Mutating a helical minibinder against a phage 5'-deoxynucleotidase

The target is a 5'-deoxynucleotidase from an unclassified member of the Caudoviricetes, the tailed bacteriophages; the sequence may be one domain of a larger protein. Enzymes of this kind remove the phosphate from deoxynucleoside monophosphates.

Target sequence: MQLVDRIRAVREAAAVQRCHTVPHLSSYSNGAHTYGVCVLLRLLWPDEPHLVDFALFHDTPERWTGDVPSQVINRHNDLRDALAREDERISGRLHLPCEHALDFESFIKLKACDRLELWLWTWEEEALGNKHVLNMRASLDATFADPGSQTPSQVLDLISKFRHEGWRRLPEVLS

The site is mostly helical, with a few loop residues. It mixes acidic side chains (Asp81, Glu88, Glu99, Asp103), basic ones (Arg80, Arg85), two histidines (His95, His100) and a greasy patch around Ala101, Leu102, Phe104 and Phe107. Gly148 and Gln150 lie at one edge.

The binder is a 71-residue minibinder that meets this site mainly through its second and third helices.

Starting binder sequence: PTLEEIMKMSPKEQQEVKFSMEDNELRPMRRRLLDSSGDLSDEEREELKKEYGETVELYAEVVEYLNRVAQ

Structure prediction before any mutation:
Amino acid sequence: MQLVDRIRAVREAAAVQRCHTVPHLSSYSNGAHTYGVCVLLRLLWPDEPHLVDFALFHDTPERWTGDVPSQVINRHNDLRDALAREDERISGRLHLPCEHALDFESFIKLKACDRLELWLWTWEEEALGNKHVLNMRASLDATFADPGSQTPSQVLDLISKFRHEGWRRLPEVLS
Amino acid sequence: PTLEEIMKMSPKEQQEVKFSMEDNELRPMRRRLLDSSGDLSDEEREELKKEYGETVELYAEVVEYLNRVAQ
Repeated sequence: MQLVDRIRAVREAAAVQRCHTVPHLSSYSNGAHTYGVCVLLRLLWPDEPHLVDFALFHDTPERWTGDVPSQVINRHNDLRDALAREDERISGRLHLPCEHALDFESFIKLKACDRLELWLWTWEEEALGNKHVLNMRASLDATFADPGSQTPSQVLDLISKFRHEGWRRLPEVLS
Repeated sequence: PTLEEIMKMSPKEQQEVKFSMEDNELRPMRRRLLDSSGDLSDEEREELKKEYGETVELYAEVVEYLNRVAQ
């Protein structure tokens, strides 16, 4: 696929809206989500720039597949495998980084920051008055608490600090 | 198969090896490593992580090669 078309694909994927099955007050594009994930990875593991490279493109296939709810995917192994194959086919067609080329520890860091970014968004939405995100956050909390998720301690420490301090905005003047 | 053996295959066979590594090795191994049911001992988990890492290395080389020949 030509470079021009790969650029079109990434820009179109960035515009895809997330969390369409939950009412929310602000827009939540793949572009905004992806930026948040990249920043988290860059701040937590600055010596691992390859994580950002994969994160930049990780949701690009959603330009074609859409955002399929994880609850549905997780209940149906054949659907999960079929979607994974389509994501891989699209990524290969676009010559994008593939999660199969990540070692397991890098894959875990990517997944943890993907979840953490969504978790932060649920707090922002609740601060605006949206109570519809509470079940989504409870599901993320359960995943972070599950040792099987293998969430890195750095992410768990951040979650603890955010919960302890509560949700707040930084001062209008940064001193 | 080694990367050298894969490079000697037809383009169709090379793609089939790539798909097989994805569907039959990498994705199932990741699923087992993420399984919280407790079926794996610590020793079994470490052996699976090692096998996964070796498979990731070969897969990355295969993808790099296939991208080069497609250019």

In the starting model, the binder's Arg27, Arg30 and Arg31 form salt bridges with the target's Glu88, Glu99 and Asp81. Its Leu33, Leu34, Lys49 and Tyr52 pack on the target's Phe104, while Val56 and Tyr59 cover Ala101. No laboratory measurement supports the structures or outcomes below; all are computed. Each trial is compared with the baseline, the best design so far.

The first trial is Glu22→Asp, in the second helix. The binder bearing Glu22→Asp is predicted to stick to the target far worse than the baseline, which stays as it was. Glu22 packs on the target's Glu88 and His100, despite sharing a negative charge with Glu88. With aspartate, the model finds no reliable placement, so there are no new contacts to read. The charge is unchanged, so the shorter side chain is the likely problem.

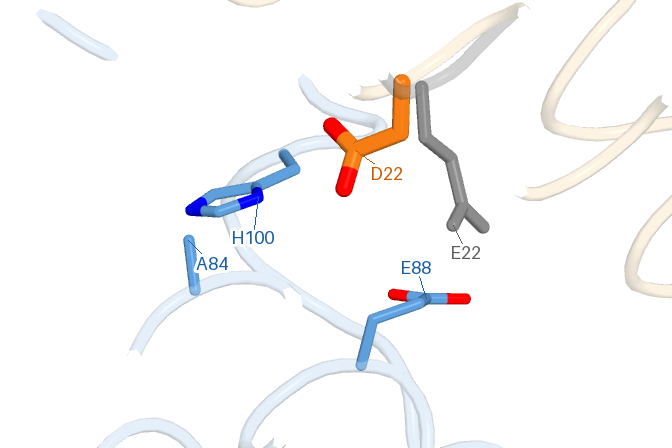
Binder mutation Glu22→Asp near the target's Ala84, Glu88 and His100, with the old side chain gray, the new one orange and the target blue. These views use one predicted model apiece and draw its polar contacts as dashes; the discussion ignores those that don't recur across predictions.

The second trial is Arg30→Glu, also in the second helix. Introducing Arg30→Glu into the binder is predicted to decrease its affinity for the target greatly, and the mutation is dropped. Arg30 forms a salt bridge with the target's Glu99, hydrogen-bonds to His100 and packs on Phe107. The mutant has no dependable modelled pose. Glutamate reverses the charge, which probably turns attraction to Glu99 into repulsion.

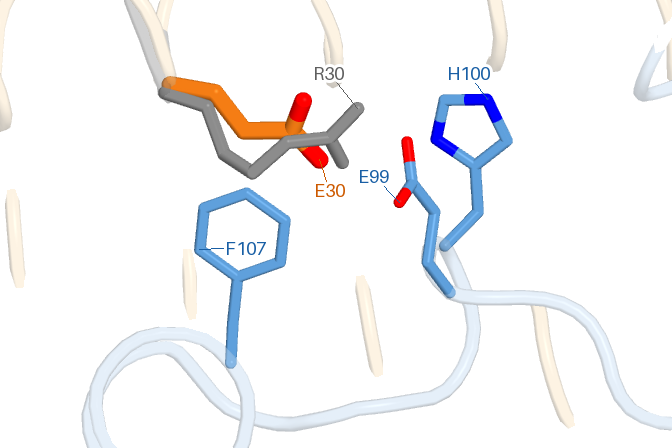
Binder mutation Arg30→Glu, laid onto the earlier design's pose, near the target's Glu99, His100 and Phe107.

The third trial joins Arg31→Ile in the second helix with Ser36→Leu in the loop after it. Summary for Arg31→Ile with Ser36→Leu: a large predicted setback, so the baseline is kept. Arg31 pairs with the target's Asp81, though it also sits near the like-charged Arg80; Ser36 only grazes Asp146 and Gly148. Again the model cannot place the mutant with confidence. Both mutations put greasy side chains near polar or charged surface, which may be the trouble, but this trial cannot say which one matters.

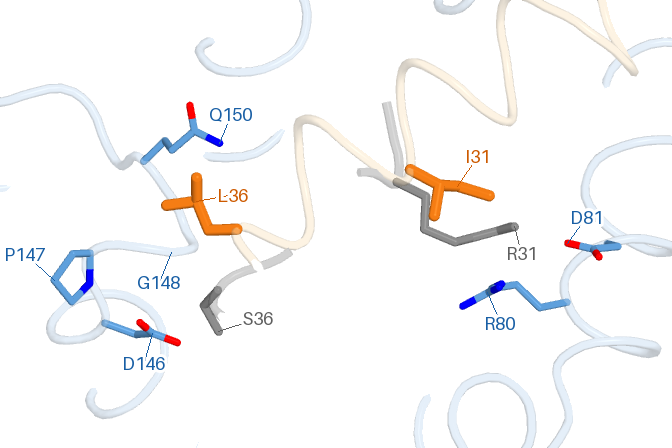
Binder mutations Arg31→Ile and Ser36→Leu near the target's Arg80, Asp81, Asp146, Pro147, Gly148 and Gln150.

The fourth trial is Ala60→Lys, in the third helix. The binder bearing Ala60→Lys is predicted to stick to the target better than the baseline, and it becomes the new baseline. Alanine hardly reaches the target's Ala101, whereas lysine packs against it. The longer side chain probably covers more of the surface here.

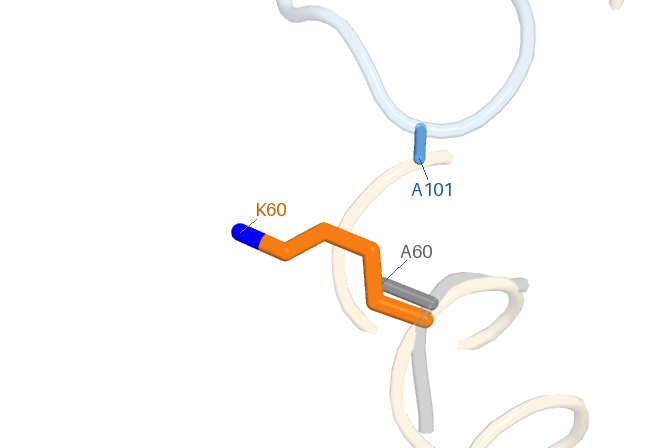
Binder mutation Ala60→Lys beside the target's Ala101.

The fifth trial is Arg27→Asn, in the second helix. Introducing Arg27→Asn into the binder is predicted to decrease its affinity for the target, so Arg27 stays. Arginine packs on the target's Ala84 and forms a salt bridge with Glu88. Asparagine gains a hydrogen bond to His100, but the salt bridge goes, and the binder's Arg30 loses its hydrogen bond to His100 and its packing on Glu99. The uncharged side chain probably cannot replace the attraction to Glu88.

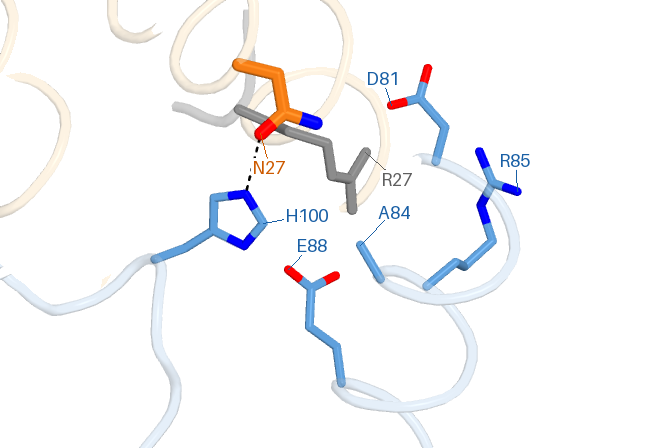
Binder mutation Arg27→Asn near the target's Asp81, Ala84, Arg85, Glu88 and His100.

The sixth trial is Tyr52→His, in the third helix. Summary for Tyr52→His: a predicted improvement, carried forward into the baseline. Both side chains pack on the target's Asp103 and Phe104. Elsewhere, the binder's Tyr59 gains packing on Ala101 while Arg30 loses its hydrogen bond to His100. These contacts do not clearly explain the gain; a smaller, more polar ring may simply suit a spot shared by an acid and an aromatic.

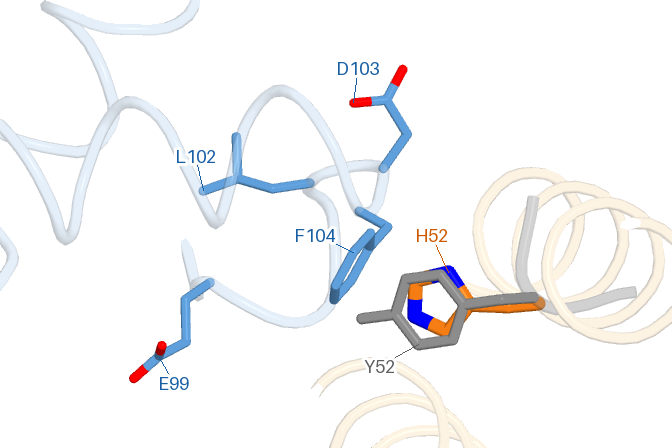
Binder mutation Tyr52→His near the target's Glu99, Leu102, Asp103 and Phe104.

The seventh trial is Glu46→Ala, in the third helix. The binder bearing Glu46→Ala is predicted to stick to the target about as well as the baseline, which is left unchanged. Neither side chain has a steady contact with the target, so removing the charge probably has little to act on.

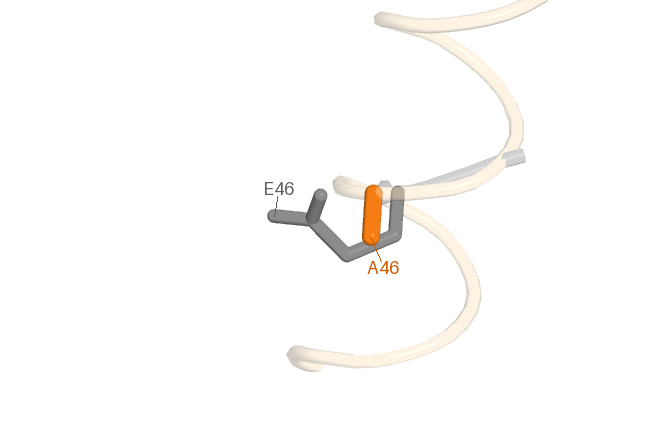
Binder mutation Glu46→Ala, with no target residue close enough to be drawn.

The eighth trial is Asp39→Ala, in the loop between the second and third helices. Introducing Asp39→Ala into the binder is predicted to leave its affinity for the target about unchanged, and the baseline keeps its aspartate. This position, too, has no steady contact before or after, which fits the flat result.

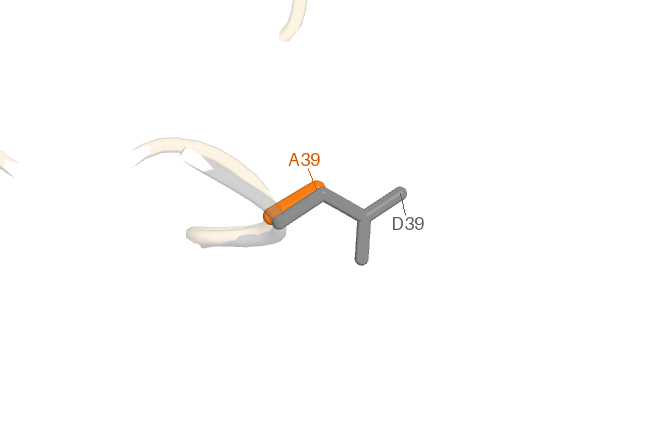
Binder mutation Asp39→Ala, with no target residue close enough to be drawn.

The ninth trial is Arg31→Asn, which returns to the second helix. Summary for Arg31→Asn: a roughly neutral change by prediction, not carried forward. Arginine's salt bridge with the target's Asp81 disappears, and asparagine only brushes Asp81 and Arg80. The binder's Ser36 gains packing on Gly148. Losing the attraction to Asp81 may be offset by losing the repulsion from Arg80. Loss of this salt bridge alone therefore seems a poor explanation for the collapse seen with Arg31→Ile and Ser36→Leu.

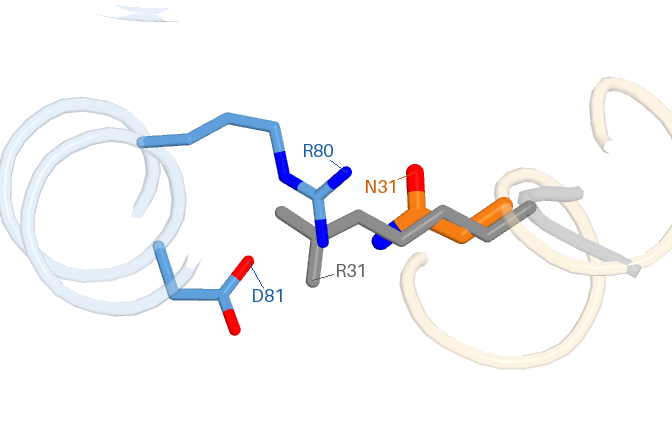
Binder mutation Arg31→Asn near the target's Arg80 and Asp81.

The tenth trial is Glu22→Leu. The binder bearing Glu22→Leu is predicted to stick to the target worse than the baseline, so Glu22 remains. Leucine touches more of the target, packing on Ala84, Arg85, Glu88 and His100. Yet the binder's Arg27 loses its salt bridge with Glu88, which Lys18 now takes up, and Leu26 leaves His100. Extra greasy contact probably does not repay this disturbance among charged neighbors.

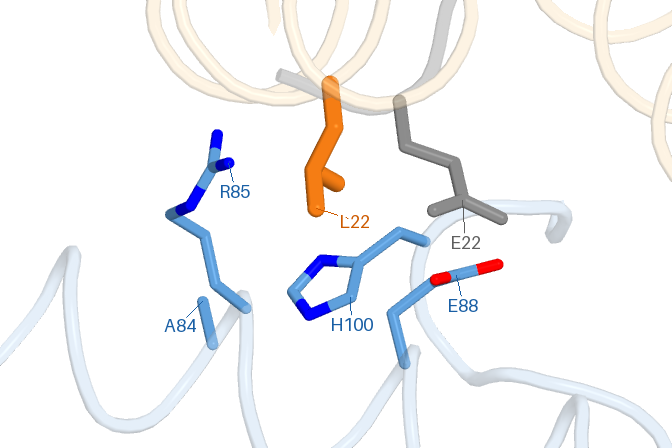
Binder mutation Glu22→Leu near the target's Ala84, Arg85, Glu88 and His100.

The eleventh trial is Arg30→Ile. Introducing Arg30→Ile into the binder is predicted to decrease its affinity for the target greatly, and the baseline stands. Arg30 here pairs with the target's Glu99 and packs on Phe104 and Phe107. Isoleucine could in principle suit the two phenylalanines, but the model reaches no trustworthy pose. Like glutamate before it, isoleucine lacks the positive charge that answers Glu99, a likely reason for both failures.

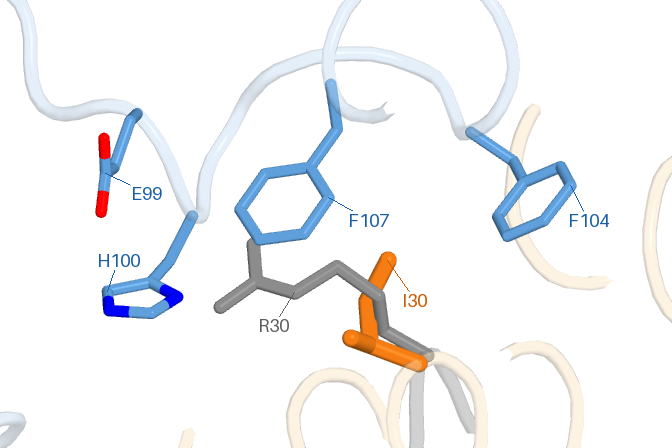
Binder mutation Arg30→Ile near the target's Glu99, His100, Phe104 and Phe107.

The twelfth trial joins Phe19→Lys, in the second helix, with Ser36→Thr, in the loop. Summary for Phe19→Lys with Ser36→Thr: a predicted improvement, and both enter the baseline. Phe19 has no steady contact; Lys19 lies near the target's like-charged Arg85, which should not help by itself. Ser36 only grazes Gly148, while Thr36 packs on Gly148 and Gln150. Threonine's slightly larger side chain may contribute, but the pair was changed together, so the credit stays shared.

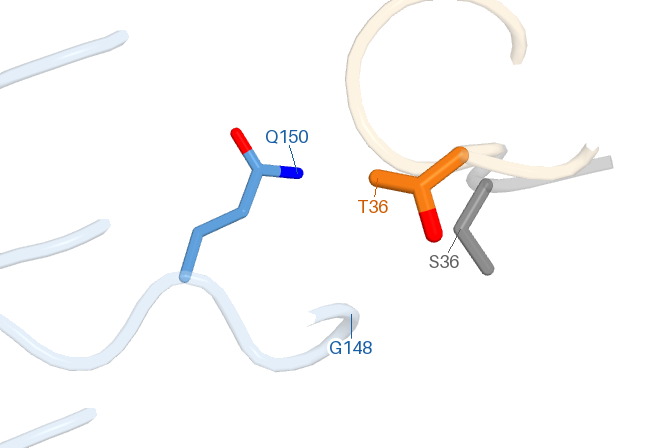
Binder mutation Ser36→Thr near the target's Gly148 and Gln150.

The thirteenth trial is Lys60→Phe, in the third helix. The binder bearing Lys60→Phe is predicted to stick to the target far worse than the baseline, so Lys60 is kept. Lysine packs on the target's Ala101; with phenylalanine the model gives no reliable pose. A bulky aromatic ring is probably hard to fit here, where both alanine and lysine are accommodated.

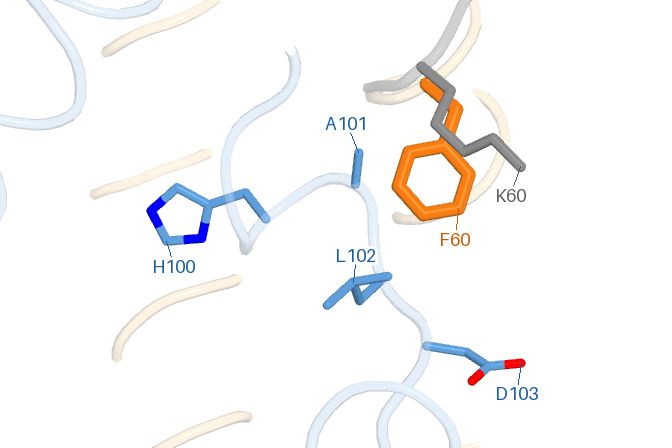
Binder mutation Lys60→Phe, laid onto the earlier design's pose, near the target's His100, Ala101, Leu102 and Asp103.

The fourteenth trial joins Glu46→Ala with Ala70→Ser, both in the third helix. Introducing Glu46→Ala and Ala70→Ser into the binder is predicted to leave its affinity for the target about unchanged, and neither is adopted. Position 46 still touches nothing steadily. Ser70 gains a hydrogen bond to the target's His95, which Ala70 only grazes. One added polar contact near the end of the helix may be worth little.

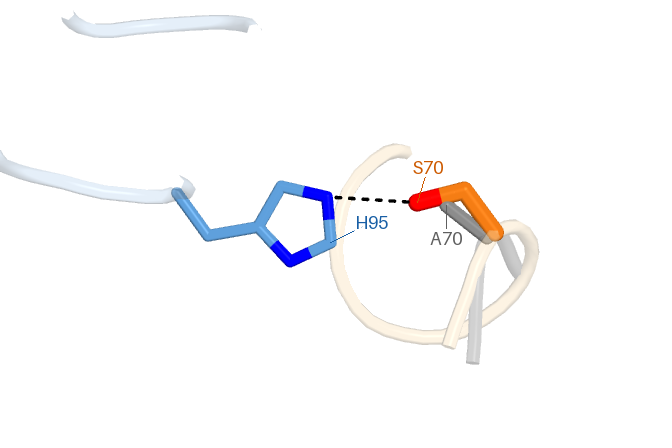
Binder mutation Ala70→Ser beside the target's His95.

The fifteenth trial is Thr36→Gly, in the loop. Summary for Thr36→Gly: a predicted setback, so Thr36 stays. Glycine has no side chain to pack on the target's Gly148 and Gln150, and those contacts vanish. The binder's Tyr59 gains packing on Ala101 and Asn67 a hydrogen bond to His95, yet the loss appears to outweigh them.

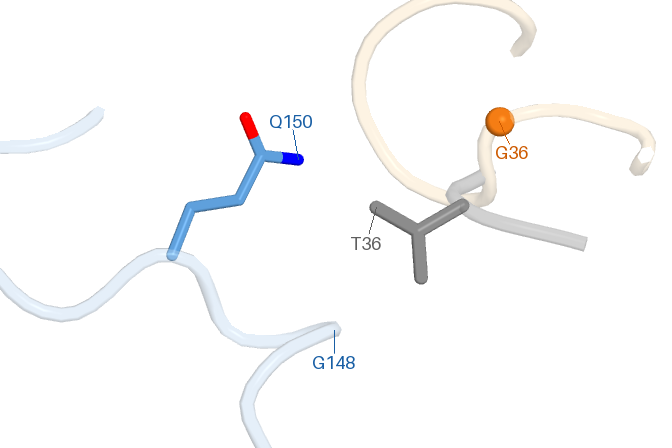
Binder mutation Thr36→Gly near the target's Gly148 and Gln150.

The best design is therefore the baseline from the twelfth trial, carrying Phe19→Lys, Ser36→Thr, Tyr52→His and Ala60→Lys. It is predicted to bind far better than the starting binder, and its modelled interface is well defined.

Final binder sequence: PTLEEIMKMSPKEQQEVKKSMEDNELRPMRRRLLDTSGDLSDEEREELKKEHGETVELYKEVVEYLNRVAQ

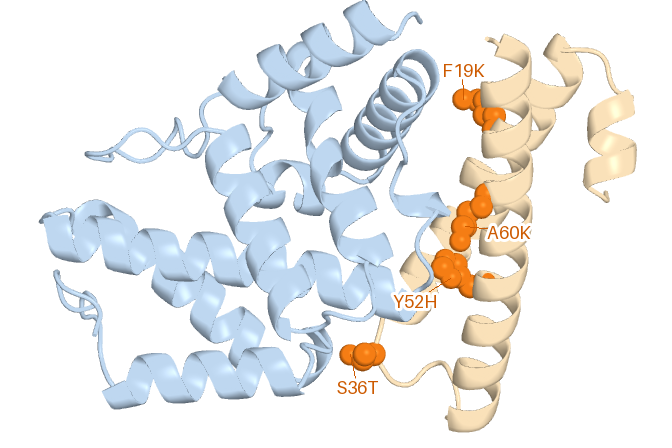
The whole final complex, with the target pale blue, the binder pale orange and the side chains that differ from the start shown as orange spheres.

What this target wants, as far as the predictions go, is a second helix that answers its acidic residues. They favor arginine at position 30, facing Glu99, where both glutamate and isoleucine fail badly, and arginine at 27, facing Glu88. Position 22 favors glutamate over both the shorter aspartate and the greasy leucine. Position 31 is more forgiving: asparagine does about as well as arginine, while isoleucine has been tried only alongside Ser36→Leu. On the third helix, histidine is preferred to tyrosine at 52, beside Asp103 and Phe104, and a long, slim lysine at 60, against Ala101, where phenylalanine should be avoided. In the loop, threonine at 36 is favored over glycine; its advantage over serine is less certain, because it arrived together with Phe19→Lys. Leu33, Leu34 and Val56 appear to carry the greasy contacts around Phe104 and Ala101, but they were never mutated, so their importance is read from the model alone. Changes at 39 and 46, which lie away from the target, are expected to matter little.